# Fitting a minibinder to a bacterial metallo-beta-lactamase domain

A long, positively charged arginine sits among small alanines on a helical stretch of the target, a bacterial metallo-beta-lactamase domain-containing protein. That stretch, together with a nearby loop and short strand, faces the sheet and loops of a 79-residue minibinder.

Target sequence: MGKTQHLRILQPHPGLYAYYDGRVPGYRFMEGDNWVDEGAIGLGIATYALVAGQSALVYDTSVSSEHGAAIRAHLEQMGVTEFTVIYSHWHLDHVAGTSAFADCEVIANARTAAHLADRREAIEAGTYHGLPEIKPLILPTQVFSGQFDMIFGDQRVTLIEANIHSDDATVLWLPERRILLAGDTVEDCVTYVDEPADFAAHLRDLDRLAALEPQFVLPDHGAPDILARGGYDPEVIRATQRYIRWLMGLEAAPEKCVTPLQEIIADDLATGILEWFAPYADIHAQNVQRTLELYGHD

Starting binder: RYRLRIYDFDTGNQFDVDMDEEDFEEAYELLSDEDDDYEEFYDDDDGDFYFFAYVDGDRIFIIVFDADDDPEATFTFER

The two are predicted to dock like this:
């Protein structure tokens, strides 16, 4: 209703839907400080569903039970009766709508399941990142490690664990269509770096994603017009690596920390690999702060 | 009927074992309090392990990690 009034339903590819909310000037999800406005719809967020006949794979469930219910209602109107939820990682804006799928299987990698279990009480109480609470928080009902292969309809689907953005990412790979649902492992303009100590793992796992040779990359945080046209050019993976290497360069040259983000990614903006969105300057500032702390330059 | 499913992440092997009702109900009541979803598990021969456990409906999930933070196995109790 009011909480989903700006939810957009996109179809980047046949049978692949994106449920996009955010980037609406002046709109707030709720009054006061809250993680939905500050870190999710403020950046813009997409979650996805792959449909085959009466079945759907739902990749993340967005920011509220109302969002999850709207996603489910759209799929039901299309004739879907069987749902499987997949978590891209444990962060709140990817799992908050799963109560609408509480009767369905939820697949996640072992690290995602552990992070959610460890923080369940705080997340359900609204004390982890503040309000709103997520109650009930739905924990995974099927857990994998590394890689998980399945057949969905007549398609192969591969879930792949990665340490990018957070240590528990799961990307969804469609090899016949060369489509990569990337969660937060890639973001336009830049990916958030939860643990800079893991930069080397991030670069290595980005190489593994590039080696899949995707044709389209669909992050959960990106430009809605690019997602609506089918997603990002796979060079966005390399743009992410260039940004991470720039952060790593702060070890030797911490004075560069004052460089504006637009200057850092200027070449990727000029080629159209990335699309400028000013709120990402705040994400960049957070990444710089954590990077300087890692290197002892606070 | 109560079953324990053990899935080993390294080998991909899965075992199903019949379990009695008392073992399931004791674990279920402990975990249903939801005050602590984390508990250390030690094996005398292999060093330190830890696990996370939680309940979903009539199922109990346990995820085991080794001392290097690598996932080792899941244990699923189910009816």
């Amino acid at each position: 209703m009011g909480k989903t009034q700006h939810l957009r339903i996109l179809q980047p590819h046949p049978g692949l839907y994106a449920y996009y909310d955010g980037r609406v000037p002046g709109y707030r999800f709720m009054e006061g400080d809250n993680w939905v406005d500050e870190g999710a719809i403020g950046l813009g967020i997409a979650t996805y569903a792959l449909v085959a006949g009466q079945s759907a794979l739902v990749y993340d469930t967005s920011v509220s039970s109302e969002h999850g219910a709207a996603i489910r209602a759209h799929l039901e109107q299309m004739g879907v009766t069987e749902f499987t939820v997949i978590y891209s990682h444990w962060h709140l804006d990817h799992v908050a709508g799963t109560s609408a799928f509480a009767d369905c299987e939820v697949i996640a990698n072992a690290r995602t399941a552990a992070h959610l279990a460890d923080r369940r009480e705080a997340i359900e109480a609204g004390t982890y990142h503040g309000l709103p609470e997520i109650k009930p928080l739905i924990l995974p009902t099927q857990v994998f490690s590394g890689q998980f292969d399945m057949i969905f309809g007549d398609q192969r689907v591969t879930l792949i664990e990665a340490n990018i953005h957070s240590d528990d990412a799961t990307v969804l790979w469609l090899p016949e269509r060369r489509i990569l649902l990337a969660g937060d492992t890639v973001e336009d303009c830049v990916t958030y770096v939860d643990e800079p100590a893991d930069f080397a793992a991030h670069l290595r796992d980005l190489d593994r994603l590039a080696a899949l040779e995707p044709q389209f990359v669909l992050p959960d945080h990106g430009a809605p017009d690019i997602l609506a046209r089918g997603g990002y050019d796979p060079e966005v993976i390399r743009a992410t690596q260039r940004y991470i290497r720039w952060l790593m360069g702060l070890e030797a040259a911490p004075e560069k920390c004052v460089t504006p983000l637009q200057e850092i990614i200027a070449d990727d903006l000029a080629t159209g690999i990335l699309e400028w969105f000013a709120p990402y300057a705040d994400i960049h500032a957070q990444n710089v702060q954590r990077t300087l702390e890692l290197y002892g330059h606070d | 009927r109560y079953r324990l499913r053990i899935y080993d992440f390294d080998t991909g092997n899965q075992f199903d074992v019949d379990m009695d009702e008392e073992d399931f109900e004791e674990a279920y009541e402990l975990l249903s309090d939801e005050d602590d979803d984390y508990e250390e598990f030690y094996d005398d021969d292999d060093g330190d392990f830890y696990f996370f456990a939680y309940v979903d409906g009539d199922r109990i999930f346990i995820i085991v990690f080794d001392a290097d933070d690598d996932p080792e196995a899941t244990f699923t109790f189910e009816r």

All structures and outcomes here are model predictions, so experiments could tell a different story. Each trial is compared with the current lead, the best design up to that point.

## E39I and F61M

What happens when E39I and F61M enter the starting binder together? The design ranks higher and becomes the current lead. Position 39, on strand 3, makes no steady target contact with either side chain. On strand 5, flexible M61 rests against target T141, as the phenylalanine did.

Nearby, the binder's V55 backbone gains a hydrogen bond to target R120, R59 gains one to the target's T141 backbone, and I63 reaches target A110. The sheet may be settling closer, though neither substitution can be credited alone.

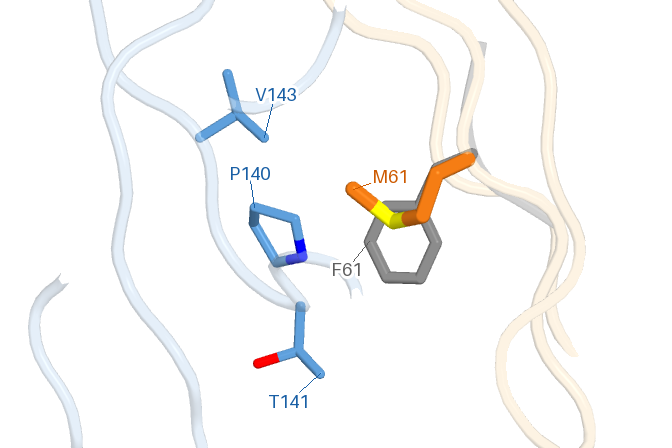
F61M is shown near target P140, T141 and V143, with the old side chain gray, the new one orange and target residues blue. These views use one predicted model apiece and draw its polar contacts as dashes; the text goes by what most predictions agree on, which may be fewer bonds.

## F52V

How does the binder fare with F52V on strand 4? Its rank is about the same, and the current lead stays. The phenylalanine spans target A114, A117 and D118, whereas the shorter valine reaches only A114. Binder F9 and I63 also lose some contact with the helix, while M61 and I63 pick up target V143, which may compensate.

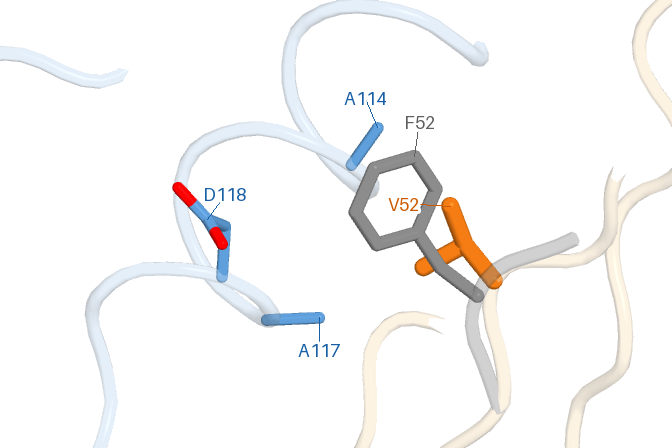
F52V is shown with target A114, A117 and D118.

## F65Y and P71M

What comes of pairing F65Y with P71M? The variant ranks far lower and is set aside. In the current lead, F65 on strand 5 covers target A110, R111 and A114, and P71 in the following loop nestles against target A110 and S145. The variant cannot be placed reliably on the target. An added hydroxyl or a longer, looser side chain could each disturb this snug patch.

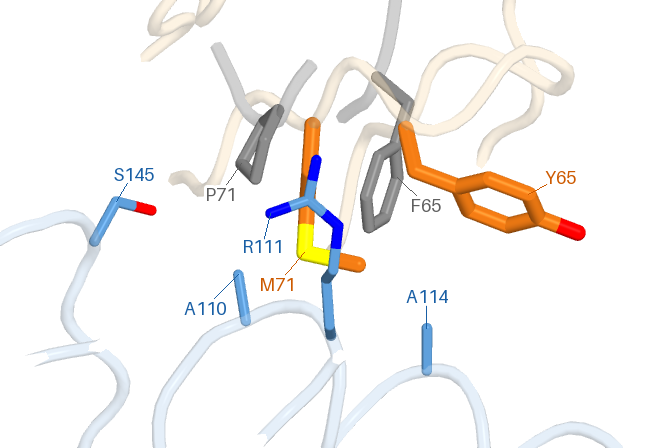
F65Y and P71M are shown with target A110, R111, A114 and S145.

## F65Q and D70N

And if the substitutions are F65Q and D70N? This design ranks far below the current lead and is dropped. Glutamine puts a polar group where the ring covered the target's alanines, and asparagine removes the charge behind the binder's D70 salt bridge to target R111. No dependable binding arrangement emerges, and either loss could be responsible.

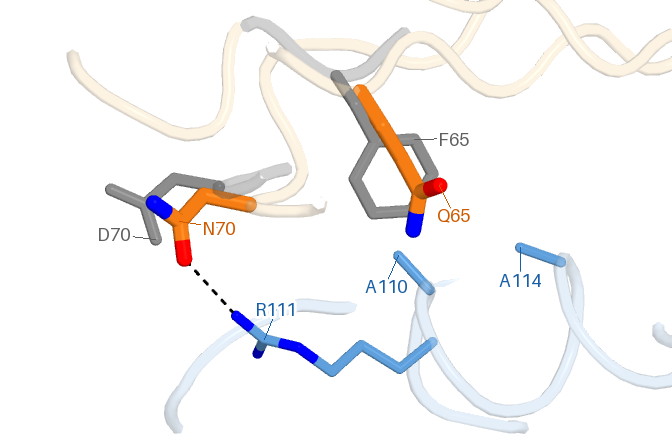
F65Q and D70N are shown with target A110, R111 and A114.

## D69S and P71T

What do the loop substitutions D69S and P71T bring? They leave the design ranked far lower, so neither is kept. Binder D69 hydrogen-bonds to target R111 through its backbone, which serine could also do in principle. Threonine, however, lacks the ring with which P71 restrains the loop and meets target A110 and S145. A changed loop shape might explain why the variant's placement is uncertain.

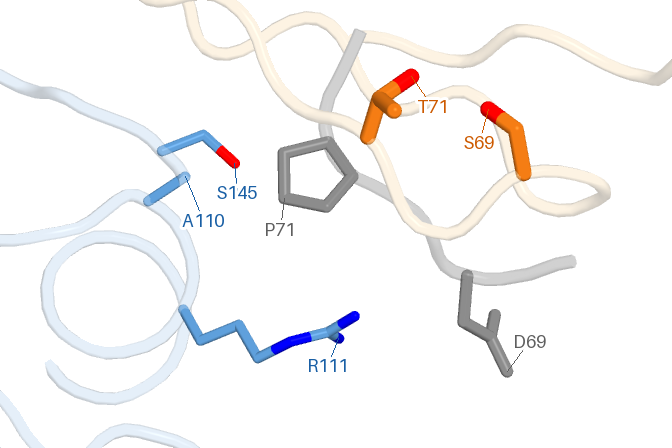
P71T and D69S are shown near target A110, R111 and S145, with the variant laid onto the earlier design's pose.

## P71D

Where does P71D alone leave the design? It ranks far lower and is discarded. A charged side chain replaces the compact ring beside target A110 and S145, and again no reliable complex is predicted. Since methionine and threonine also appear in much poorer variants, the likely common factor is the loss of proline's shape and stiffness.

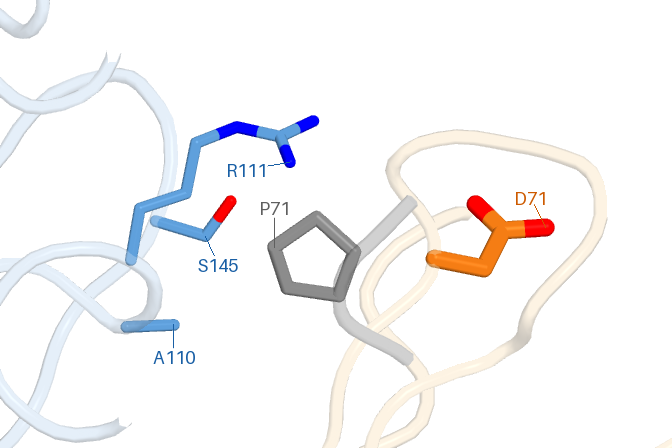
P71D is shown near target A110, R111 and S145, with the variant overlaid on the earlier design's pose.

## F9M

What follows from F9M, in another binder loop? The design ranks lower, and F9 stays. Methionine keeps the contacts with target A110, F144 and S145 but loses V143. Binder I63 takes up V143, while the V55 backbone bond to target R120 disappears. A broad ring probably fills this spot better than a narrow chain.

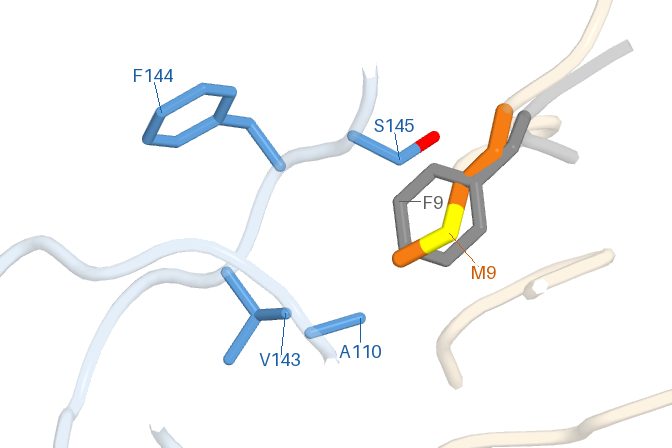
F9M is shown with target A110, V143, F144 and S145.

## F65L

How does F65L do by itself? It ranks far lower and is not carried forward. Leucine is still hydrophobic, yet the binder no longer finds a well-defined seat over target A110, R111 and A114. Taken with the tyrosine and glutamine variants, this suggests that the patch favors a flat, wholly nonpolar ring.

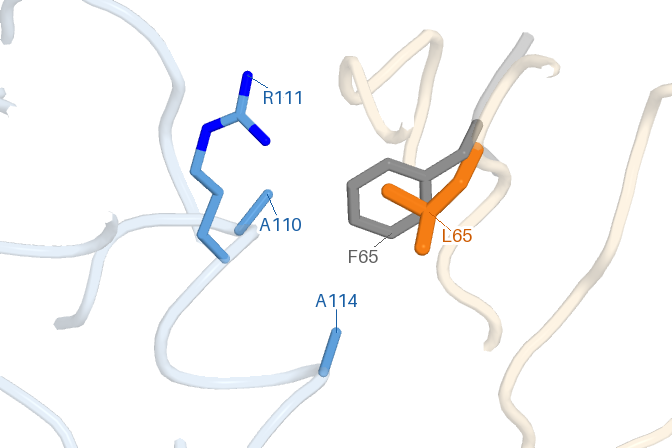
F65L is shown with target A110, R111 and A114.

## D56Q

What is the effect of D56Q on strand 4? The design ranks far higher and takes over as the current lead. The aspartate only grazes target T141. Glutamine lies along target I138, L139 and T141, and hydrogen-bonds to both R120 and the L139 backbone. Its extra length and neutral amide, which can donate as well as accept hydrogen bonds, seem to suit this partly nonpolar loop. Elsewhere, binder I63 gains target V143 and F9 loses target A110.

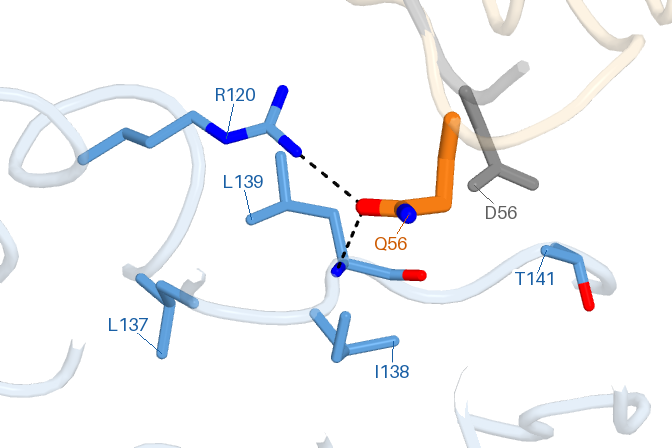
D56Q is shown with target R120, L137, I138, L139 and T141.

## N13E and D18P

What about N13E and D18P, both on strand 2? The pair ranks higher, giving a new current lead. Neither position holds a steady target contact before or after, and a salt bridge between binder D37 and target R120 is lost. The contacts do not explain the gain.

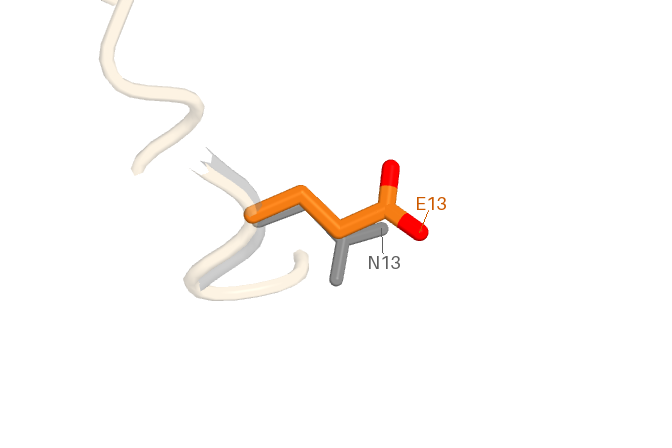
N13E is shown, with no target residue close enough to be drawn.

## R59K and E78A

How do R59K and E78A fare together? The result ranks lower, so the current lead is unchanged. On strand 5, lysine preserves arginine's salt bridge to target E105 and its hydrogen bond to the T141 backbone, and also leans against T141. Position 78, on strand 6, has no lasting target contact in either form. Nothing in these contacts accounts for the drop.

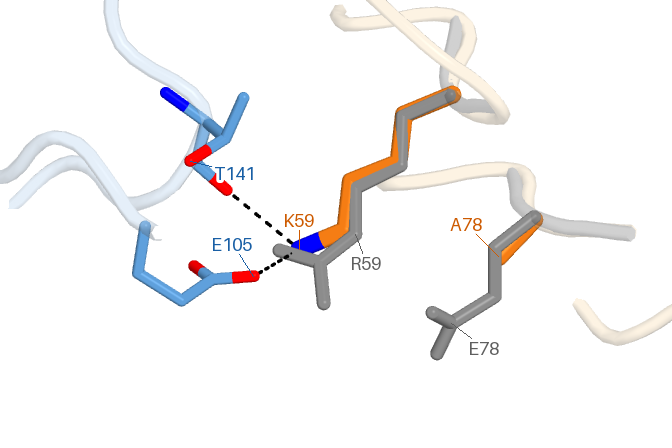
R59K and E78A are shown with target E105 and T141.

## D20E and D37V

What results from D20E and D37V in the binder's loops? The rank hardly moves, and neither is adopted. Position 20 stays out of steady contact with the target. D37 also lacks a steady partner in the current lead, and valine merely brushes target A117, apparently too lightly to matter.

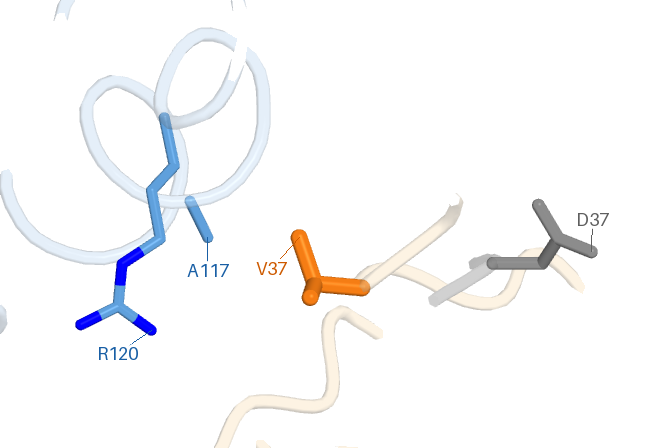
D37V is shown near target A117 and R120, with the old binder laid onto the new pose.

## D35N

What does removing a loop charge with D35N do? The design ranks about level with the current lead, which stays. In the starting design D35 lies near the like-charged target E121, but here neither aspartate nor asparagine holds a contact, so there may be little repulsion to relieve. Binder F65 regains contact with target R111, with no evident benefit.

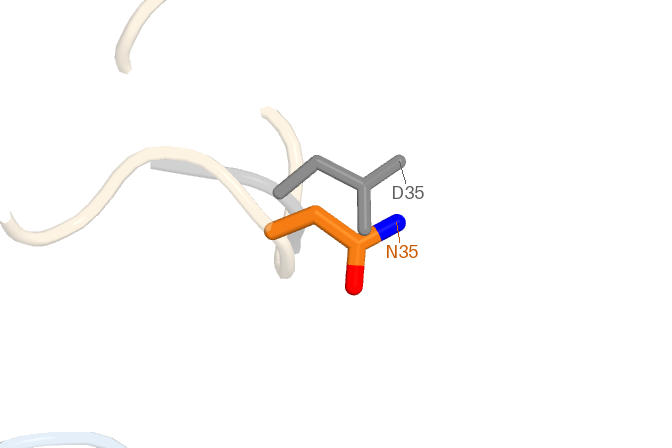
D35N is shown, with no target residue near enough to appear.

## R59K

What does R59K do without E78A? The rank is essentially unchanged, and R59 is retained. Lysine again pairs with target E105, bonds to the T141 backbone and rests on T141, while binder F65 touches target R111. Either positive side chain seems to serve, which points to E78A, alone or in combination, as the source of the earlier drop.

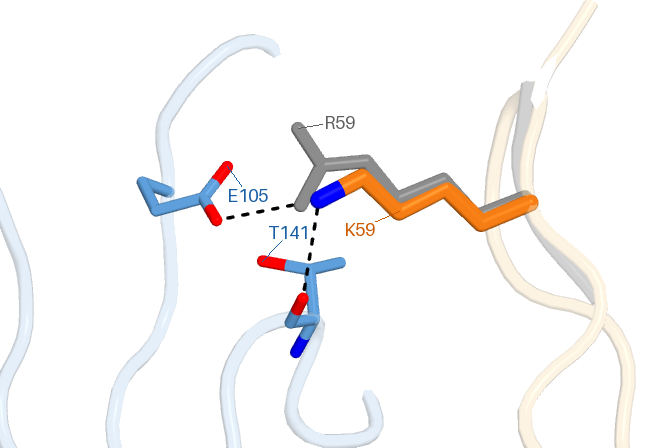
R59K is shown with target E105 and T141.

## The overall best design

The best design carries N13E, D18P, E39I, D56Q and F61M. It ranks far higher than the start, and its interface is predicted with confidence.

Final binder: RYRLRIYDFDTGEQFDVPMDEEDFEEAYELLSDEDDDYIEFYDDDDGDFYFFAYVQGDRIMIIVFDADDDPEATFTFER

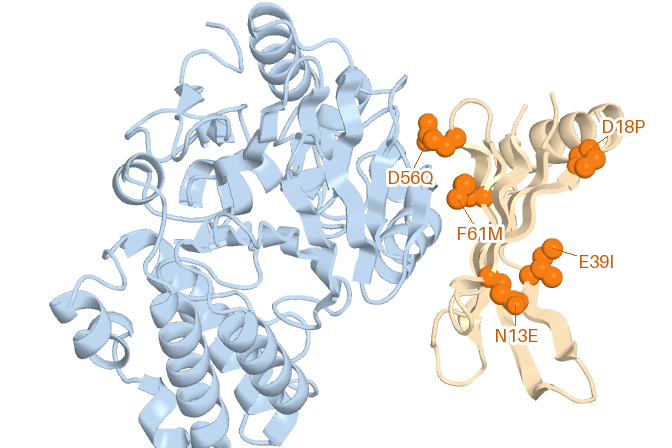
The whole final complex is shown with the target pale blue, the binder pale orange and the side chains that differ from the start as orange spheres.

## What this target wants

The predictions favor binder F65 over target A110 and A114, with P71 against A110 and S145. Replacing either is best avoided, even with leucine at 65. Target R111 is met by the binder's D69 backbone and negatively charged D70, though neither position is tested alone. At binder position 9, phenylalanine is preferred to methionine against the target's V143 to S145 stretch.

The clearest gain comes from a long, neutral amide at binder position 56, linking target R120 and the L139 backbone. Binder Y54 and V55 add hydrogen bonds in the same region, while M61, I63 and T74 cover target T141, A113 and V143. Binder position 59 accepts arginine or lysine opposite target E105, and position 52 tolerates valine. Positions away from the interface can also shift the predicted ranking, so they should not be treated as free to change.